Scientist: The target is a minor tail protein: MTEYAGLYTPVNFVDPPTPSGLPEDLTPVGYITHDERGFITGSMFCQPRCVESNAMGRLYLRHDNYSASKALWYVQGGALVARPMLPYTLRENVLVGVPQGATLRIEGVEYTADGTDIELSFSHSGTFIVEVDPFPYQAFEVEVEYEAPTQS

The starting design is a 69-residue minibinder: QIKQRSLFLIEKEGVNFNLVFDEEFELESVMFEPKDPKLILTNKEIEKIIFELAKENKKFLIKKEEEEQ

In silico complex, binder last:
């Protein structure tokens, strides 16, 4: 028996008026939901008649590769497009090539890139993990070894 | 017209599923998202899990309806 992890809930939907007298194809098909930037917010496998109600106002794209990973793909121009790898460079503690608007997370604190070289400084020496999400490029992590200056 | 649906929230094989069944207990829709974005699943793998879950939860719905009568 499959253990279900959640909640069984009866819900009521208001169906629109039935338009055609022909039998409707009930075979589920795949959809990707996404936001205005094309960031994938979910996947749906549903009967076409249900897509609007299940999307709940989100944008969606019917696609054969509907299980596409939001880490590797995004939606552009009504198509599923691979997220490219960012051609960044890390020179000691300077991160180069990060576009404006990218999110960085360092020690739980979020920062937003301004498009210039990012000099990474820390209060102490050590190895630090910098998480970068430069949508639509793929997210990545870098390790930065930092030696704090000796105070005089 | 108001019609009742059955909603299930299930975690299986590292994926969160939201299943909706119609009044005849046929699967109407599934929304899903892997818990770890690095988990890559093919459509074939996802569909296998979905069909297994649909069969099990349809049996649950039928049994629950019989018990309520």
């Amino acid at each position: 028996m499959t253990e279900y992890a959640g909640l069984y809930t009866p819900v009521n939907f208001v169906d629109p008026p039935t338009p055609s007298g022909l039998p409707e194809d009930l075979t589920p098909v795949g959809y990707i939901t996404h936001d205005e930037r094309g960031f994938i917010t979910g996947s749906m496998f549903c009967q076409p008649r249900c897509v609007e109600s299940n999307a709940m106002g989100r944008l969606y794209l019917r696609h054969d590769n509907y299980s596409a990973s939001k880490a590797l793909w995004y939606v552009q121009g009504g198509a599923l497009v691979a997220r490219p790898m960012l051609p960044y460079t890390l020179r000691e503690n300077v991160l180069v090539g990060v576009p404006q608007g990218a999110t960085l997370r360092i020690e739980g604190v979020e920062y937003t890139a301004d498009g210039t070289d990012i000099e990474l400084s820390f209060s102490h020496s050590g190895t630090f993990i910098v998480e970068v999400d430069p949508f639509p490029y793929q997210a990545f992590e870098v390790e930065v070894e930092y030696e704090a200056p000796t105070q005089s | 017209q108001i019609k009742q649906r059955s909603l299930f929230l299930i975690e299986k094989e590292g994926v969160n599923f939201n299943l909706v069944f119609d009044e005849e207990f046929e699967l109407e829709s599934v929304m899903f998202e892997p818990k770890d974005p690095k988990l890559i699943l093919t459509n074939k793998e996802i569909e296998k899990i979905i069909f297994e879950l649909a069969k099990e939860n349809k049996k649950f719905l039928i049994k629950k309806e019989e018990e309520e009568q």

Where does it sit?

Colleague: Every structure and binding effect here is computed, not measured. The binder's first strand pairs with target Thr9, Val11 and Phe13, and its third with target Ser43 and Phe45. A binder loop and the start of its helix meet the target's Asp64–Leu72 loop.

Scientist: Would you expect Arg5→Gln + Phe32→Tyr + Leu53→Phe + Glu56→Asp to help this binder engage the target?

Colleague: No, it should greatly hinder engagement, so the starting design remains the incumbent, our best so far. Glutamine cannot keep Arg5's salt bridge to target Asp15, and tyrosine adds a hydroxyl where Phe32 meets target Ser43, Tyr66 and Ser67. No reliable arrangement emerges to show which substitution matters.

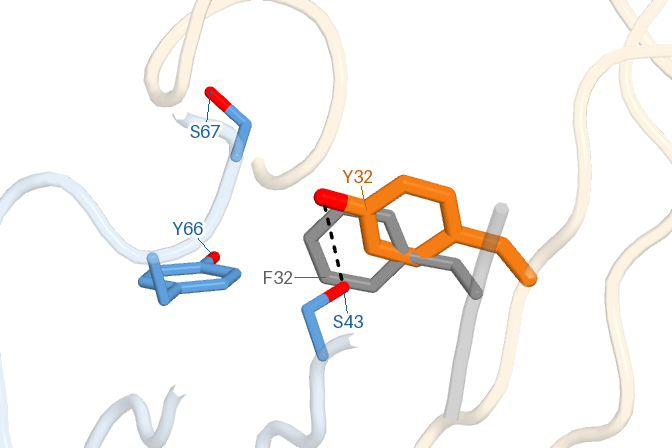
Phe32→Tyr, with the old side chain gray, the new orange, and target Ser43, Tyr66 and Ser67 blue. The close-ups each come from a single predicted structure, whose polar contacts are dashed; a bond that most other predictions lack is treated as absent in the text.

Scientist: Does Arg5→Trp + Ile10→Val + Glu47→Asp + Leu61→Phe impair binding?

Colleague: Yes, predicted binding is severely impaired, with no clear placement. Tryptophan lacks the charge to pair with target Asp15, and shortening binder Glu47 may break its hydrogen bond to target Tyr66.

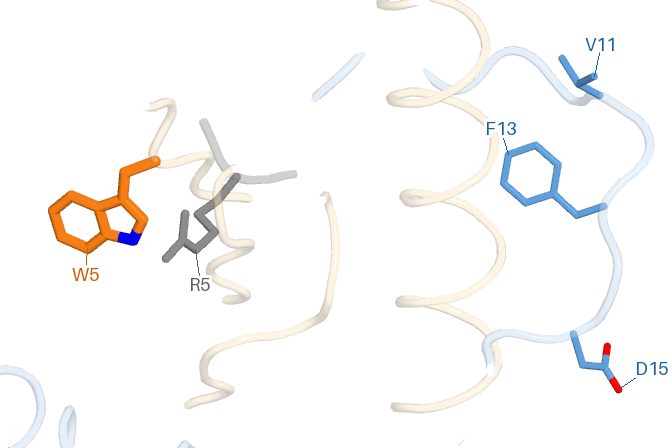
Arg5→Trp with target Val11, Phe13 and Asp15.

Scientist: What's the likely effect of Leu7→Gln + Phe32→Trp + Glu33→Ser + Pro34→Tyr?

Colleague: Likely a large gain in binding, and all four enter the incumbent. Trp32's larger ring reaches target Met44 and Phe45. Where proline made no steady contact, Tyr34 rests against target Ser69 and hydrogen-bonds to target Ser67 and Lys70. These additions may outweigh losses such as Glu33's salt bridge to target Lys70, though no substitution is isolated.

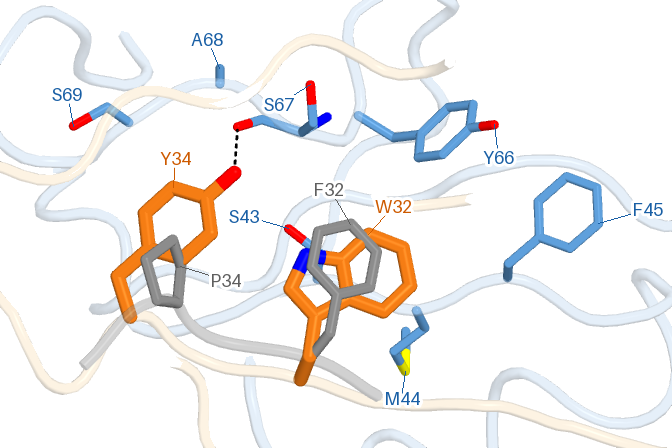
Phe32→Trp + Pro34→Tyr with target Ser43–Phe45 and Tyr66–Ser69.

Scientist: Would you expect Gln4→Lys + Gln7→Leu + Val20→Ile + Trp32→Phe to help?

Colleague: No, predicted engagement seems unaffected, and the incumbent stays. Phe32 gives up target Met44 and Phe45, while Leu7 and Ile20 pick up target Val11 and Phe13. Either these compensate, or the previous gain owes more to binder positions 33 and 34.

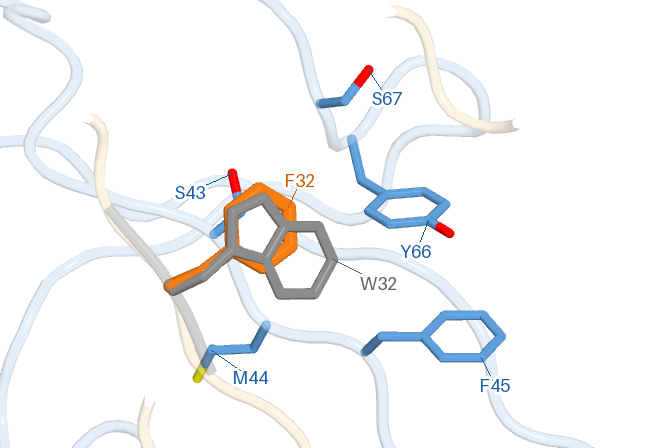
Trp32→Phe with target Ser43–Phe45, Tyr66 and Ser67.

Scientist: Does Arg5→Ile + Pro37→Ile + Leu41→Tyr + Leu53→Ile impair binding?

Colleague: Yes, modelled binding suffers badly, and the complex becomes uncertain. Arg5's charge pairing with target Asp15 goes again. Replacing Pro37 and Leu41 might also reshape the binder loop whose backbone bonds to target Ser67.

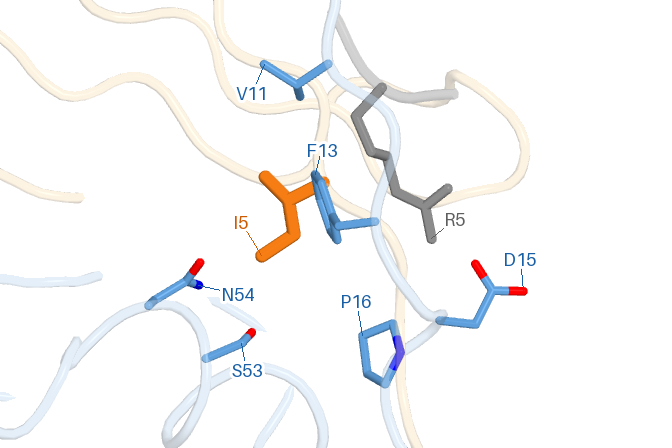
Arg5→Ile overlaid on the incumbent's pose, with target Val11, Phe13 and Asp15.

Scientist: What's the likely effect of Glu28→His + Lys63→Thr?

Colleague: Likely a gain in binding, so both carry forward. The contacts don't explain it. Glu28 lay against target Cys50, His28 only grazes that area, and binder position 63 has no steady contact either way.

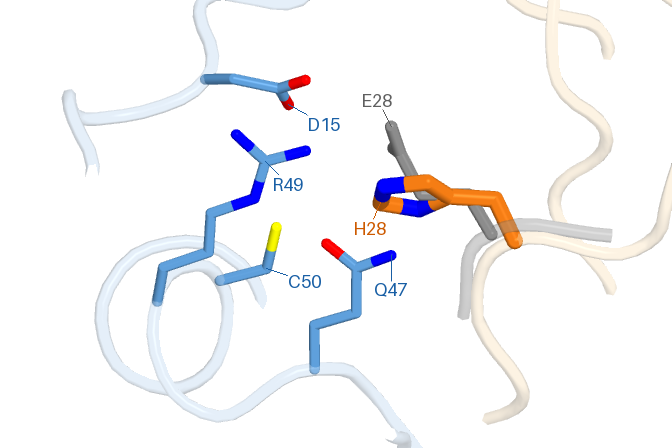
Glu28→His with target Gln47, Arg49 and Cys50.

Scientist: Would you expect Met31→Ser + Tyr34→His + Ile40→Arg + Asn43→Leu to help?

Colleague: No, it should strongly hinder engagement, leaving no dependable complex. Binder Asn43 hydrogen-bonds to the backbone of target Asp64 and Ser67, which leucine's side chain cannot do. Hydrophobic contacts from Met31 to target Met44 and from Ile40 to target Leu72 may suffer too.

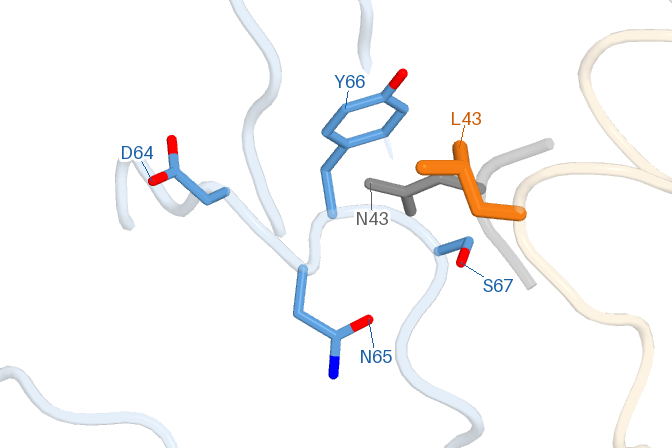
Asn43→Leu overlaid on the incumbent's pose, with target Asp64–Ser67.

Scientist: Does Phe8→Met + Asn43→Glu impair binding?

Colleague: Yes, computed binding falls sharply, and placement is unresolved. Glutamate cannot donate hydrogen bonds as asparagine does, and it would bring negative charge near target Asp64. Losing Phe8's ring against target Tyr8 could also contribute.

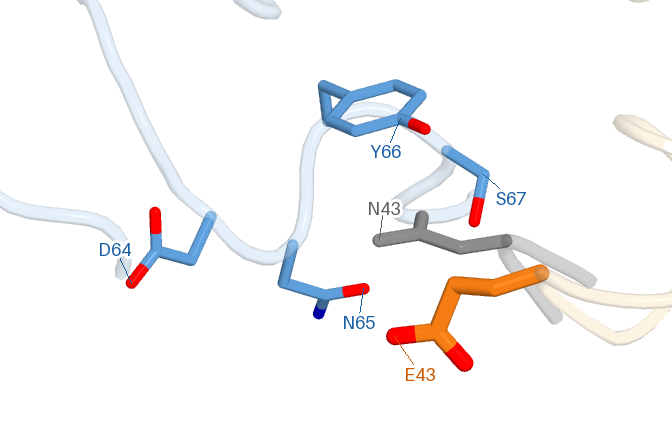
Asn43→Glu overlaid on the incumbent's pose, with target Asp64–Ser67.

Scientist: What's the likely effect of Phe8→Val + Met31→Leu?

Colleague: Likely no real change, so neither is kept. Leu31 preserves methionine's contacts with target Met44 and Asn54. Val8 only brushes target Tyr8, while binder Ile10 and Val30 gain contacts. The ring at position 8 looks dispensable, which casts suspicion on Asn43→Glu in the previous step.

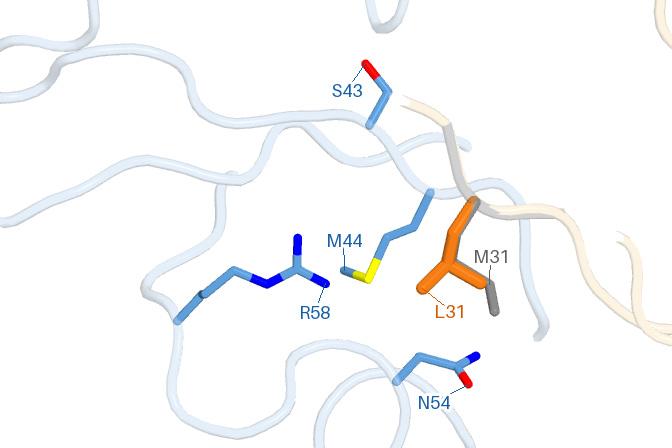
Met31→Leu with target Ser43, Met44, Asn54 and Arg58.

Scientist: Would you expect Lys3→Glu + Tyr34→Trp + Leu39→Gln + Phe60→His to help?

Colleague: No, it should hinder engagement severely. Glu3 would face target Asp15 with a like charge where lysine formed a salt bridge, and Trp34 lacks the hydroxyl that probably bonds to the backbone of target Ser67. Without a trustworthy structure, both explanations remain inferences.

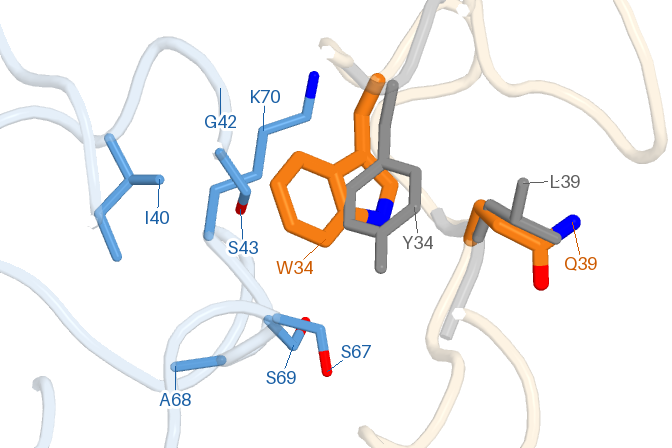
Tyr34→Trp + Leu39→Gln with target Gly42, Ser43 and Ser67–Lys70.

Scientist: Does Gln4→Leu + Val30→Leu + Asn57→Leu + Phe60→His impair binding?

Colleague: Yes, predicted binding is far poorer, with no settled arrangement. Binder Val30 pairs with target Phe45 through its backbone, and leucine may support that strand less well. Histidine also offers a more polar surface where Phe60 meets target Thr2 and Tyr8.

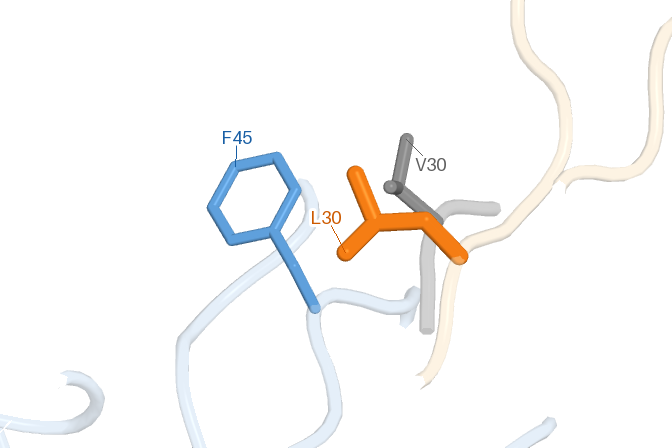
Val30→Leu with target Phe45.

Scientist: What's the likely effect of Val30→Leu + Asn43→Ser?

Colleague: Likely a large loss in binding, without a credible complex. Serine may be too short to reproduce Asn43's bonds to target Asp64 and Ser67. However, Val30→Leu also appears in the previous loss, so either could be responsible.

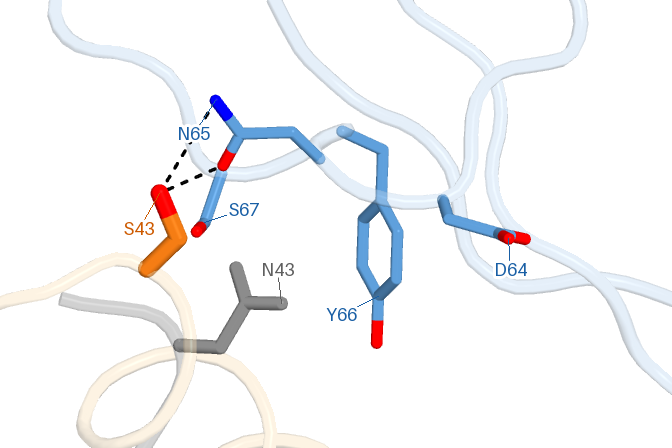
Asn43→Ser with target Asp64–Ser67.

Scientist: Would you expect Arg5→Ser + Ile10→Tyr + Pro37→Leu + Lys38→Phe to help?

Colleague: No, engagement should be much worse, and the binder cannot be placed reliably. This step removes two salt bridges, Arg5 to target Asp15 and Lys38 to target Glu141, which plausibly contributes.

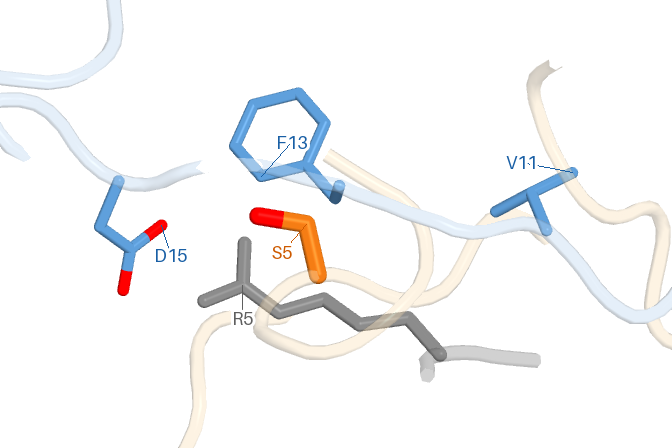
Arg5→Ser overlaid on the incumbent's pose, with target Val11, Phe13 and Asp15.

Scientist: Does Gln7→Phe + Phe8→Ile impair binding?

Colleague: No; predicted binding is left intact, and the incumbent stays. Phe7 keeps the backbone bond to target Thr9 and the contact with target Val11, while Ile8 still lies against target Tyr8. Strand pairing uses backbone atoms, which may explain the tolerance.

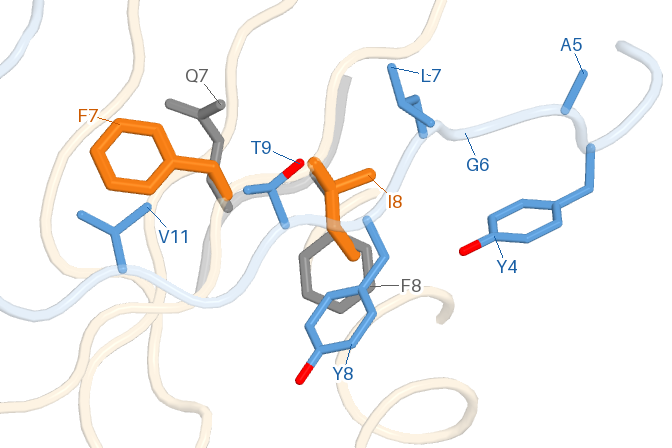
Gln7→Phe + Phe8→Ile with target Tyr4–Thr9 and Val11.

Scientist: What's the likely effect of His28→Glu + Asn43→Gln + Glu47→Lys + Asn57→Leu?

Colleague: Likely a steep loss in binding, with the new contacts unknown. Gln43 keeps an amide, but its extra carbon may misalign the bonds to target Asp64 and Ser67. The step also undoes His28 and reverses the charge of Glu47, a hydrogen-bond partner of target Tyr66.

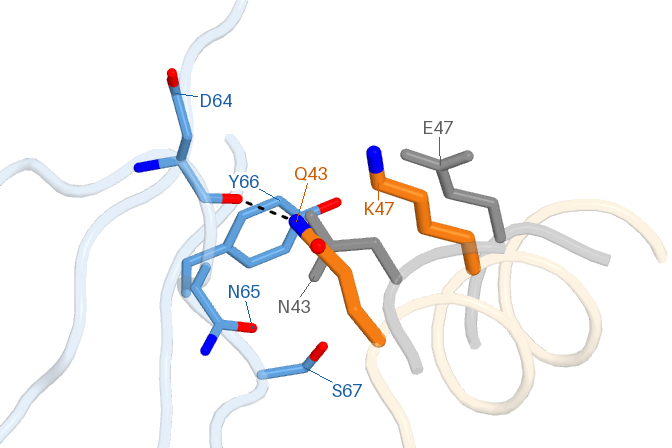
Asn43→Gln + Glu47→Lys with target Asp64–Ser67.

Scientist: Would you expect Asn43→Leu + Ile46→Tyr to help?

Colleague: No, it should greatly weaken engagement, and no convincing fit appears. Leucine again removes the amide that bonds to the target loop. Ile46 only skims target Ser67, and a bulkier tyrosine might crowd that spot.

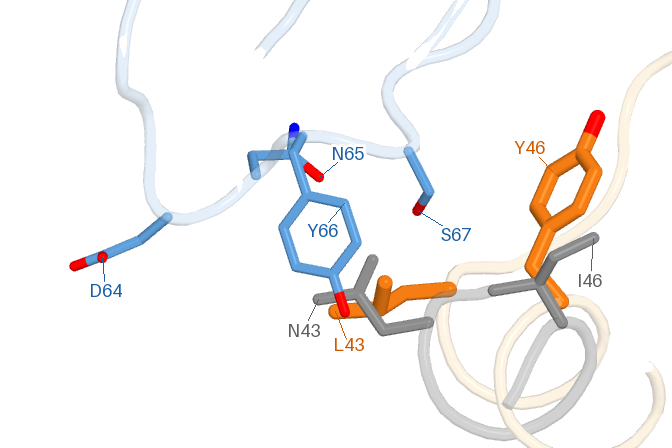
Asn43→Leu + Ile46→Tyr with target Asp64–Ser67.

Scientist: Does Ile2→Leu + Gln7→Met impair binding?

Colleague: No; modelled binding is about the same, and neither is adopted. Leu2 still meets target Asn12, and Met7 retains target Thr9 and Val11. Binder Lys3 loses its salt bridge to target Asp15, suggesting that this bridge is dispensable.

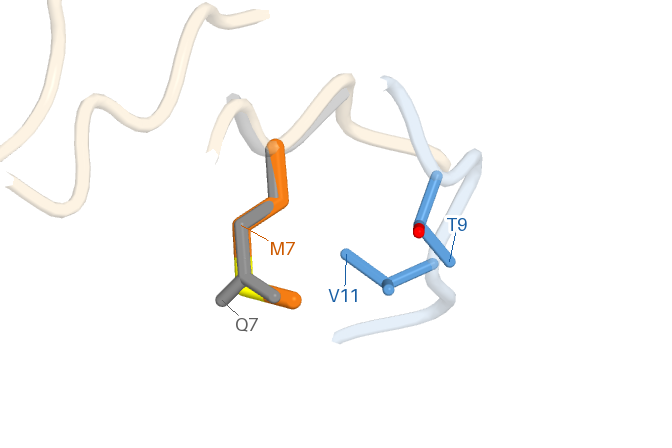
Gln7→Met with target Thr9 and Val11.

Scientist: Which design comes out best?

Colleague: The one carrying Leu7→Gln + Glu28→His + Phe32→Trp + Glu33→Ser + Pro34→Tyr + Lys63→Thr. Its interface is confidently modelled, and it is predicted to bind far better than the start: QIKQRSQFLIEKEGVNFNLVFDEEFELHSVMWSYKDPKLILTNKEIEKIIFELAKENKKFLITKEEEEQ

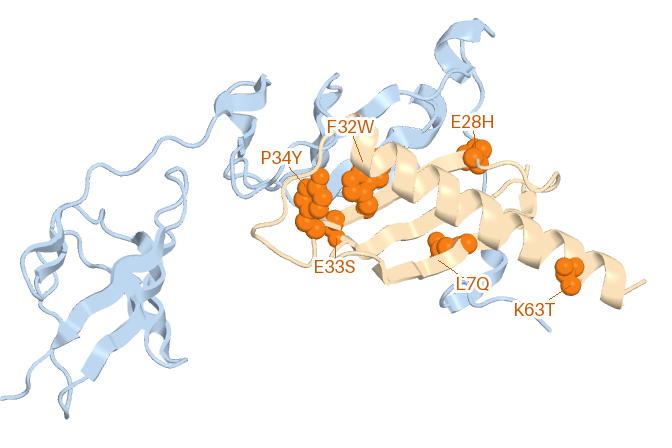
The final complex, with the target pale blue, the binder pale orange and side chains differing from the start as orange spheres.

Scientist: So what does this target want from a binder?

Colleague: The predictions favor two paired strands, with binder positions 3, 5, 7 and 9 along target Leu7–Phe13, and positions 30 and 32 along target Ser43–Phe45. Binder position 32 suits tryptophan or phenylalanine, and 31 methionine or leucine. Position 7 accepts varied side chains, and 8 accepts phenylalanine, valine or isoleucine.

They also favor Arg5 reaching target Phe13 and Asp15, and Tyr34 and Asn43 hydrogen-bonding to the target loop around Ser67. Every step replacing one of those three is predicted to bind far worse, though always alongside other substitutions. Keep that long positive side chain, that hydroxyl-bearing ring and that short amide, and be wary of Val30→Leu, Phe60→His and negative charge facing target Asp15.